The target is an Lrp/AsnC family transcriptional regulator from Kordiimonas.

Target sequence: MSSGDSIDNKILALLRENARMPLTEISKRINRSRTAVQARIHKLETTGVIKGYTILQTPYESDQITAIITVYLHERLSPEGVVDELKQLPEIRTCYQVSGDADLVIEIAQVAHDRIQEICKMLWDHENVRLTETVFIMNSLINN

Starting nanobody, numbered sequentially rather than by an antibody scheme: EVQLVESGGGLVQAGGSLRLSCVASGITISDRNMAWYRQPPGNERDWVATISSDKTYYADSVKGRFTVSRDNAKNTLYLQMNSLEPEDTATYYCWDQRNQIWGQGTLVTVSS

Predicted starting complex, target first:
């Protein structure tokens, strides 16, 4: 395996900031020829270090987070029973174990209102769940 | 329709005891988690105790003094409160965790 490559890492950092950055600009910033930059980018692509390019867009309806559920447990140090049940649900995007009074914070993808209620009822039936609080996301104000 | 009706509250001297009752209709209390909460005057509602299938849980402030239990034949949840302190003064609510339904509450006042 070749050693770490500081030029490749600089190229990757620039492309993370702007994937449409012109080769001439990258060349200036890393002090290499356009041909050298192009060859390095091509190698990063063909070897799978760059797996592809994508865009940030307004999320599709099914990908948006529509609700956040805060969970309070009776036995705070034993979340695994609740977490194991949550892992079985495709609508759960993220479950954080948090500090403070709450124990878990759950992000739920956009789904039908009835489905959010079903998830809440499953939590309410769990013996280790003391309380839940649900908020619905009205707008995403950052992450444009 | 689910109804929870609390009773047994009243005035009591510090050090005394009371037993609260919560009669349930429209549900069977034996197959779900049931709880007691209390709301001190001018304060937020605080959790007191929960009874699940085989387990009971208590807030630290009431451990050793309060006991939650249920009588499945009468479909009734109880809270036995001993060694009462003025800080226990509150409206006590029965709560059906599955349906997120509260009773109307029963007032307990502990005088010094």
């Amino acid at each position: 395996m070749s050693s770490g490559d500081s030029i490749d890492n600089k190229i990757l950092a620039l492309l993370r900031e702007n994937a449409r950055m012109p080769l001439t600009e990258i060349s200036k910033r890393i002090n290499r020829s356009r041909t050298a930059v192009q060859a390095r980018i091509h190698k990063l692509e063909t070897t799978g270090v760059i797996k592809g390019y994508t865009i940030l867009q307004t999320p599709y309806e099914s990908d948006q987070i529509t609700a956040i559920i805060t969970v309070y447990l009776h036995e705070r140090l034993s979340p695994e029973g609740v977490v194991d049940e949550l892992k079985q649900l495709p609508e759960i995007r993220t479950c954080y174990q948090v500090s403070g009074d709450a124990d878990l914070v759950i992000e739920i993808a956009q789904v039908a209102h009835d489905r959010i209620q079903e998830i809440c009822k499953m939590l309410w039936d769990h013996e280790n769940v003391r309380l839940t609080e649900t908020v619905f996301i009205m707008n995403s104000l950052i992450n444009n | 329709e689910v109804q929870l009706v609390e009773s047994g509250g009243g005035l009591v001297q510090a050090g005394g005891s009371l037993r609260l009752s919560c009669v349930a209709s429209g549900i069977t209390i034996s197959d779900r988690n049931m709880a007691w909460y209390r709301q001190p005057p001018g304060n937020e509602r605080d959790w007191v105790a929960t009874i699940s299938s085989d387990k009971t849980y208590y807030a630290d402030s009431v451990k050793g003094r309060f006991t939650v239990s249920r009588d499945n034949a009468k479909n009734t949840l109880y809270l036995q409160m001993n060694s009462l302190e003025p800080e226990d003064t509150a409206t006590y609510y029965c709560w059906d965790q599955r349906n997120q339904i509260w009773g109307q509450g029963t007032l307990v006042t502990v005088s010094s």

All structures and changes in binding described here are computed predictions, unconfirmed by measurement.

## Trial 1: Position 98

The first swap changes arginine 98 to tyrosine in the binder's CDR3 loop. The starting design, the incumbent for now, has no reliable placement on the target, so the partners of Arg98 are unknown. With this swap, predicted binding weakens. The variant cannot be placed either, leaving no contacts to explain the loss, and Arg98 stays.

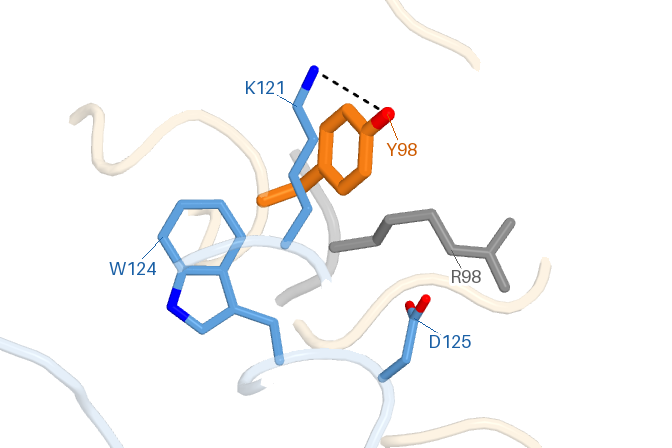
Arginine 98 to tyrosine, with the old side chain in gray, the new one in orange, and target residues Lys121, Trp124 and Asp125 in blue. Here and below, any dashes link polar atoms that lie close in one sampled model; the text counts only contacts that most of the models share.

## Trial 2: Positions 50 and 97

This trial combines threonine 50 to glutamine in CDR2 with glutamine 97 to asparagine in CDR3. Neither original residue has assignable contacts. The computed verdict is a probable loss in affinity. The binding geometry remains uncertain, neither swap can be blamed separately, and both are dropped.

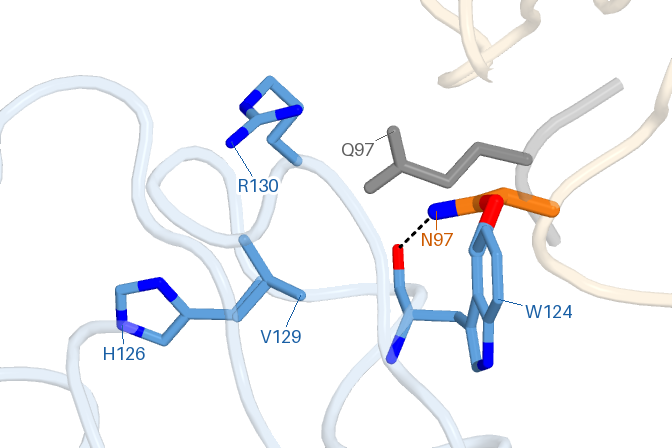
Glutamine 97 to asparagine, with target residues Trp124, His126, Val129 and Arg130.

## Trial 3: Positions 53 and 57

Serine 53 to lysine and tyrosine 57 to phenylalanine come together in CDR2, again at positions without known partners. Modelled binding strength seems far higher than for the incumbent, and this variant takes its place.

The nanobody now adopts a defined orientation. Its Phe57 rests against target His74 and Glu75, while its Lys53 makes no consistent contact. Removing the hydroxyl may let the ring settle more comfortably, and the added positive charge may suit an acidic region of the target, but this trial cannot divide the credit.

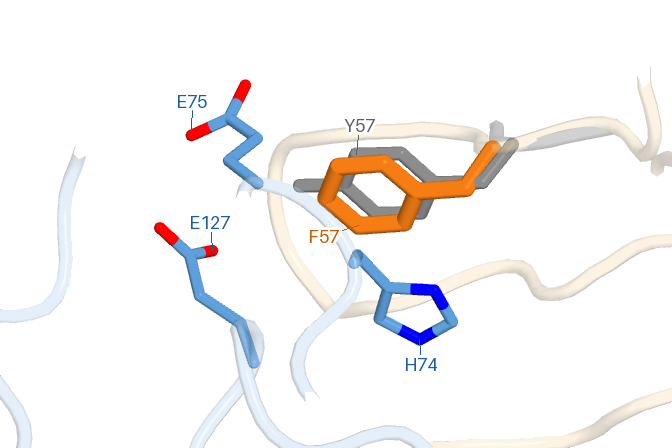
Tyrosine 57 to phenylalanine, with target residues His74, Glu75 and Glu127.

## Trial 4: Position 100

Glutamine 100 to lysine alters a CDR3 residue that lies against target Trp124. When this swap enters the incumbent, predicted binding weakens sharply. The variant has no dependable binding geometry. A flat, neutral amide may suit the indole surface better than a flexible, charged side chain does, and Gln100 is retained.

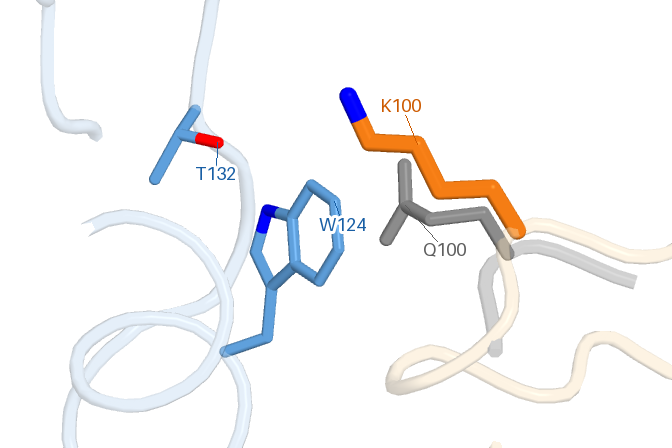
Glutamine 100 to lysine, with target residues Trp124 and Thr132.

## Trial 5: Position 97

In CDR3, glutamine 97 to tyrosine replaces a residue that hydrogen-bonds to the backbone of target Trp124 and Val129 and also leans on Trp124. The prediction points to a large loss in affinity. No reliable complex emerges, and Gln97 stays. Its amide can both donate and accept hydrogen bonds, in an arrangement that a hydroxyl on a rigid ring probably cannot copy.

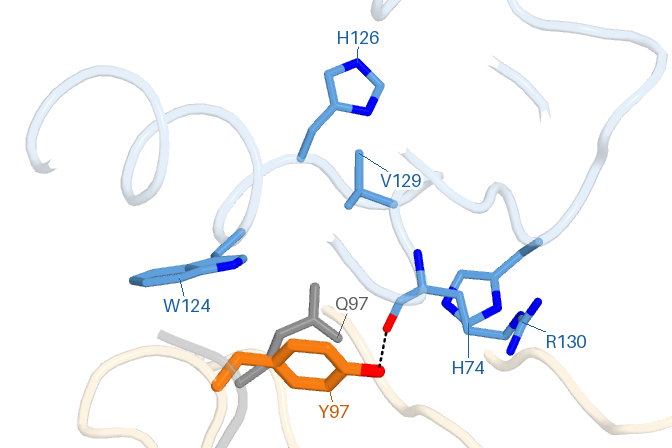
Glutamine 97 to tyrosine, with target residues His74, Trp124, His126, Val129 and Arg130.

## Trial 6: Position 97

Glutamine 97 to tryptophan puts a larger ring where the amide meets the target backbone at Trp124 and Val129. Computed binding strength appears far lower than for the incumbent. The variant's contacts cannot be assigned, and it is set aside. Any prospect of aromatic contact with Trp124 is presumably outweighed by the extra bulk and the missing amide.

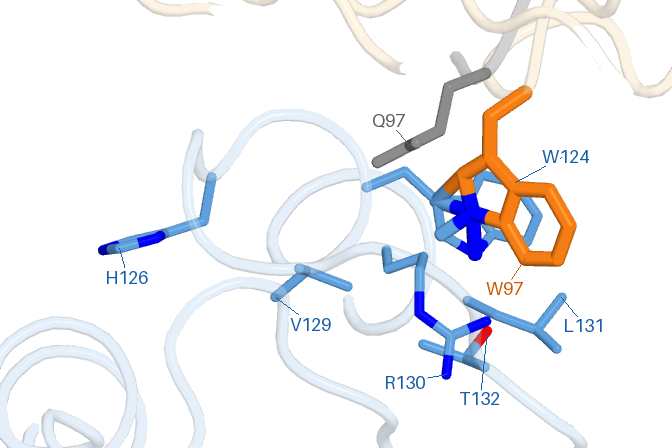
Glutamine 97 to tryptophan, with target residues including Trp124, His126, Val129 and Arg130.

## Trial 7: Position 97

Glutamine 97 to arginine offers the same target backbone groups a longer, positively charged partner. Once the swap is made, binding is predicted to be much weaker. The binder loses its defined placement, and the incumbent stands. Arginine's side chain donates hydrogen bonds but does not accept them. Together with the aromatic swaps, this suggests that the site depends on glutamine's particular reach and bonding pattern.

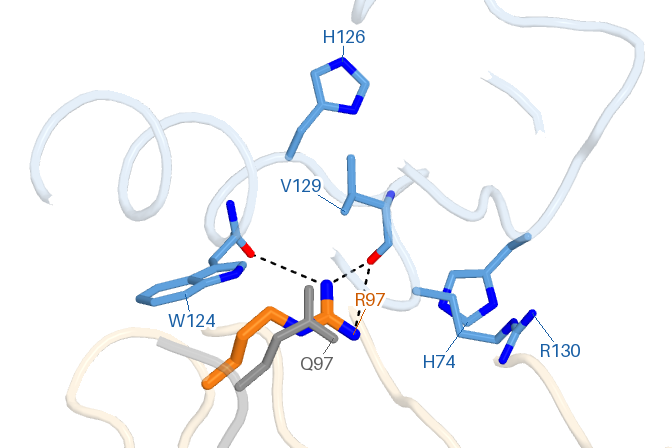
Glutamine 97 to arginine, with target residues His74, Trp124, His126, Val129 and Arg130.

## Trial 8: Position 57

Phenylalanine 57 to glutamine exchanges the CDR2 ring lying against target His74 and Glu75 for a polar chain. The expected result is a steep drop in affinity. The variant finds no trustworthy orientation, so Phe57 remains. A flexible amide probably cannot supply the broad surface that the ring presents to the histidine and to the glutamate's carbon chain.

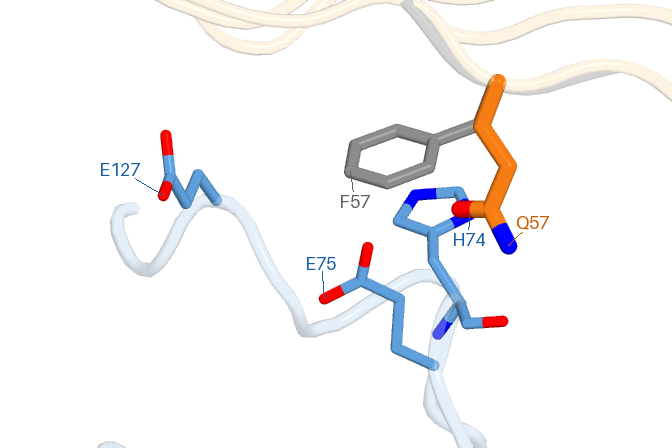
Phenylalanine 57 to glutamine, overlaid on the earlier design's pose, with target residues His74, Glu75 and Glu127.

## Trial 9: Position 57

Phenylalanine 57 to valine keeps a hydrophobic residue at the position facing target His74 and Glu75, but makes it short and branched. Predicted binding strength falls far below the incumbent's. Again the complex is poorly defined, and the swap is dropped. Hydrophobicity alone seems insufficient, which suggests that the ring's reach and flat shape matter.

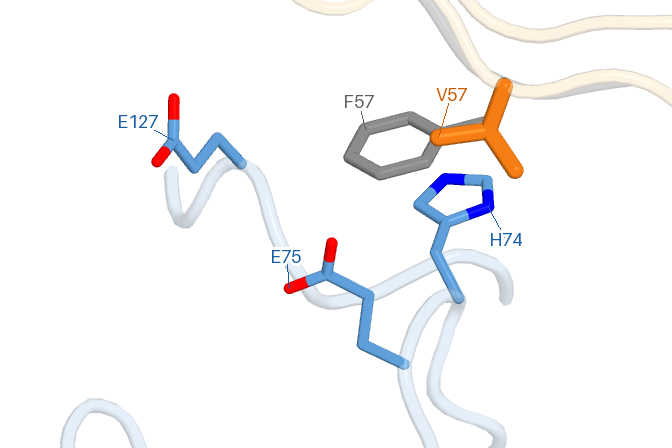
Phenylalanine 57 to valine, overlaid on the earlier design's pose, with target residues His74, Glu75 and Glu127.

## Trial 10: Position 31

Aspartate 31 to glycine removes a charged CDR1 side chain that has no lasting contact with the target. Introducing it leaves predicted binding essentially unchanged. Gly31 has no regular partner either, so the position probably contributes little to recognition. The incumbent keeps Asp31.

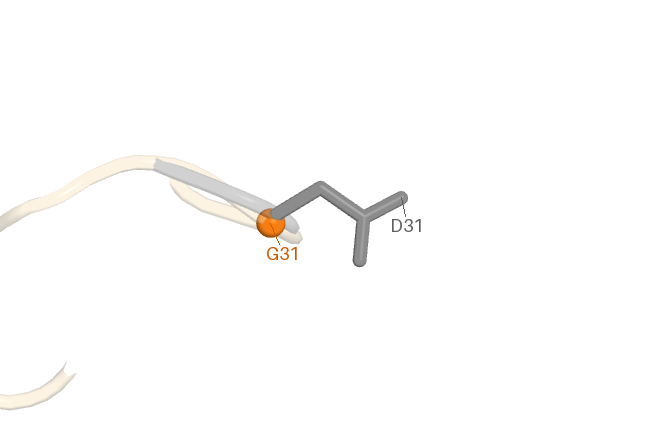
Aspartate 31 to glycine, with no target residue near enough to be drawn.

## Trial 11: Position 52

Serine 52 to histidine enlarges a CDR2 residue that touches target Glu127 and hydrogen-bonds to it. The calculation indicates a large loss in affinity. The variant cannot be positioned reliably and is discarded. A small hydroxyl is a good partner for a carboxylate at close range, whereas an imidazole ring may be too bulky for the same space.

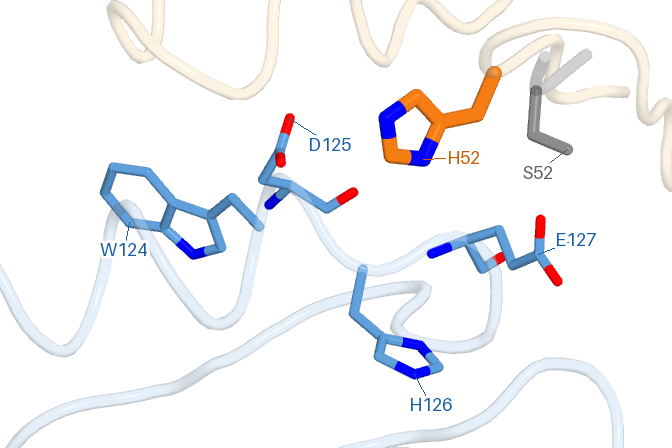
Serine 52 to histidine, with target residues Trp124, Asp125, His126 and Glu127.

## Trial 12: Position 100

Glutamine 100 to phenylalanine puts an aromatic ring at the CDR3 position that rests on target Trp124. Modelled binding looks much weaker than for the incumbent. No clear binding mode survives, and Gln100 stays. Since both a charged chain and a nonpolar ring fare poorly here, glutamine's moderate size and neutral polarity may be what fits.

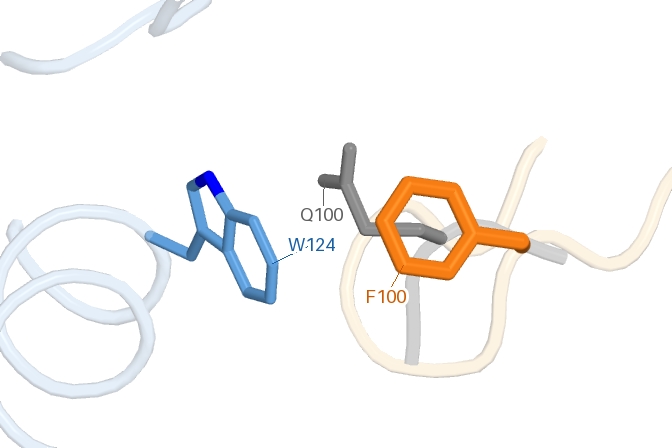
Glutamine 100 to phenylalanine, with target residue Trp124.

## Trial 13: Positions 55 and 57

Lysine 55 to serine is paired with phenylalanine 57 to isoleucine in CDR2. In the incumbent, Lys55 forms a salt bridge with target Glu75, and Phe57 meets both Glu75 and His74. When both swaps are introduced, predicted binding is greatly weakened. The placement becomes uncertain, and neither is kept. Losing the ring could be enough, as the valine variant suggests, so the cost of losing the salt bridge remains unknown.

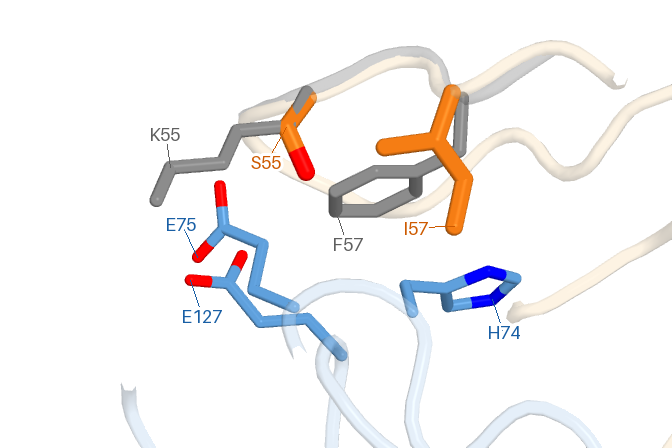
Lysine 55 to serine and phenylalanine 57 to isoleucine, overlaid on the earlier design's pose, with target residues His74, Glu75 and Glu127.

## Trial 14: Position 33

Asparagine 33 to phenylalanine replaces a CDR1 residue that hydrogen-bonds to the backbone of target Trp124, Asp125 and His126. The computed outcome is a heavy loss in affinity. The variant lacks a settled orientation, and Asn33 is retained. A phenyl ring cannot make those bonds and probably crowds the target backbone as well.

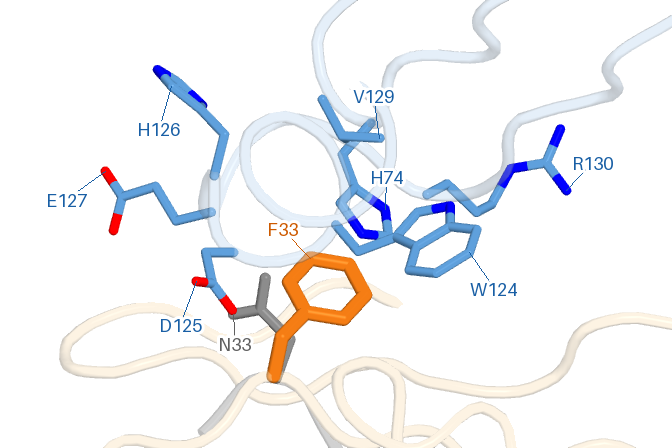
Asparagine 33 to phenylalanine, overlaid on the earlier design's pose, with target residues including Trp124, Asp125, His126 and Glu127.

## Trial 15: Position 52

Serine 52 to threonine adds a methyl group to the CDR2 residue that touches and hydrogen-bonds to target Glu127. Predicted binding strength seems higher than for the incumbent, and Thr52 is carried forward.

Threonine keeps both interactions with Glu127, so the contacts alone do not explain the gain. Its branch may steady the hydroxyl or fill a little space, while avoiding the bulk of histidine.

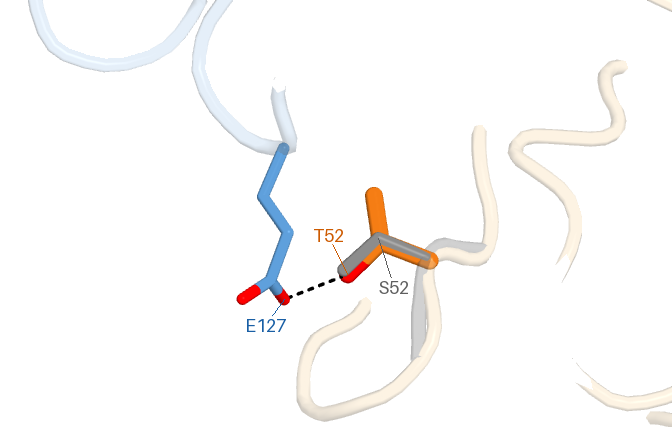
Serine 52 to threonine, with target residue Glu127.

## Trial 16: Position 57

Phenylalanine 57 to tyrosine restores the original hydroxyl to the ring lying against target His74 and Glu75. With this swap in the incumbent, modelled binding weakens, so Phe57 stays.

Tyr57 preserves both ring contacts and adds a hydrogen bond to Glu75, but the backbone of binder Asp54 loses its bond to target Glu127. Accommodating the hydroxyl may shift CDR2 at a cost greater than the new bond repays. The complex remains defined, unlike those with glutamine or valine here, which supports a preference for an aromatic ring and for phenylalanine in particular.

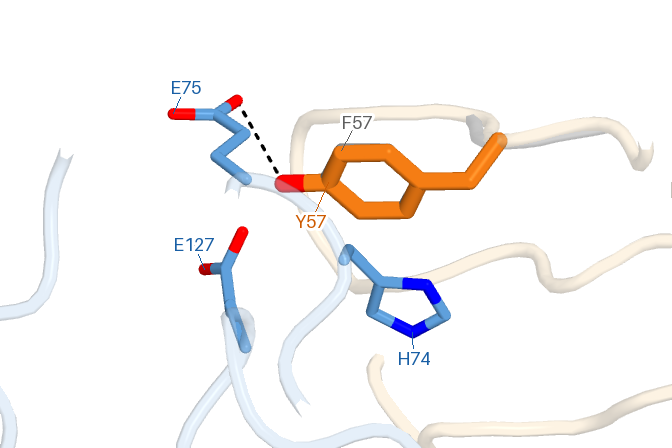
Phenylalanine 57 to tyrosine, with target residues His74, Glu75 and Glu127.

## Trial 17: Position 54

Aspartate 54 to threonine changes a CDR2 residue that sits against target Glu127, bonding to it through its own backbone while holding a like charge nearby. The prediction is a probable gain in affinity, and the variant becomes the incumbent.

Thr54 keeps the close contact and the backbone bond, and adds a side-chain hydrogen bond to Glu127. The backbone of binder Lys53 now bonds to Glu127 too. Binder Asn33 loses its bonds to the backbone of target Trp124 and Asp125, keeping the one to His126. Replacing a repelling carboxylate with a hydrogen-bond donor probably outweighs those losses.

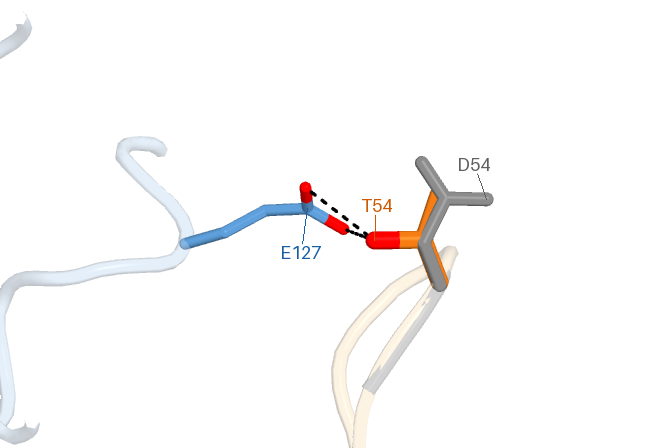
Aspartate 54 to threonine, with target residue Glu127.

## The resulting design

The best design overall carries serine 52 to threonine, serine 53 to lysine, aspartate 54 to threonine and tyrosine 57 to phenylalanine, all in CDR2. It is predicted to bind far better than the starting nanobody, with moderate confidence in the modelled interface.

Final sequence: EVQLVESGGGLVQAGGSLRLSCVASGITISDRNMAWYRQPPGNERDWVATITKTKTFYADSVKGRFTVSRDNAKNTLYLQMNSLEPEDTATYYCWDQRNQIWGQGTLVTVSS

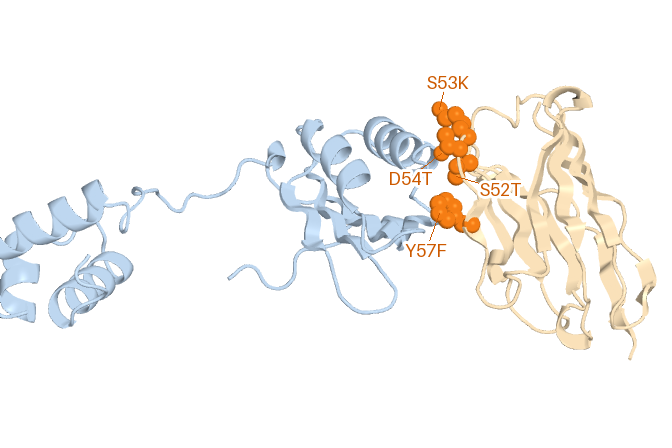
The whole final complex, with the target in pale blue, the binder in pale orange and the side chains that differ from the start as orange spheres.

## What this target wants

Around target Glu127, the predictions favor small, neutral hydroxyl side chains, with threonine the best tried at binder positions 52 and 54, supported by backbone bonds from positions 53 and 54. At target His74 and Glu75, they favor an aromatic ring at binder position 57, preferably phenylalanine. Along the target's stretch from Trp124 to Val129, they favor neutral amides: binder Asn33 and Gln97 to bond with the backbone, and Gln100 to lie against Trp124.

Other contacts complete the modelled interface, although their individual worth is less clear. Binder Lys55 and Arg98 form salt bridges with target Glu75 and Asp125, respectively. The binder's framework residue Trp47 meets target His74 and Arg130, and its Thr50 also touches His74.

The predictions argue against bulky rings at binder positions 33, 52, 97 and 100, positive charge at 97 or 100, negative charge at 54, and loss of the ring at 57. Once the binder has a defined orientation, they favor modest changes that preserve its shape and suit the polar groups of Glu127.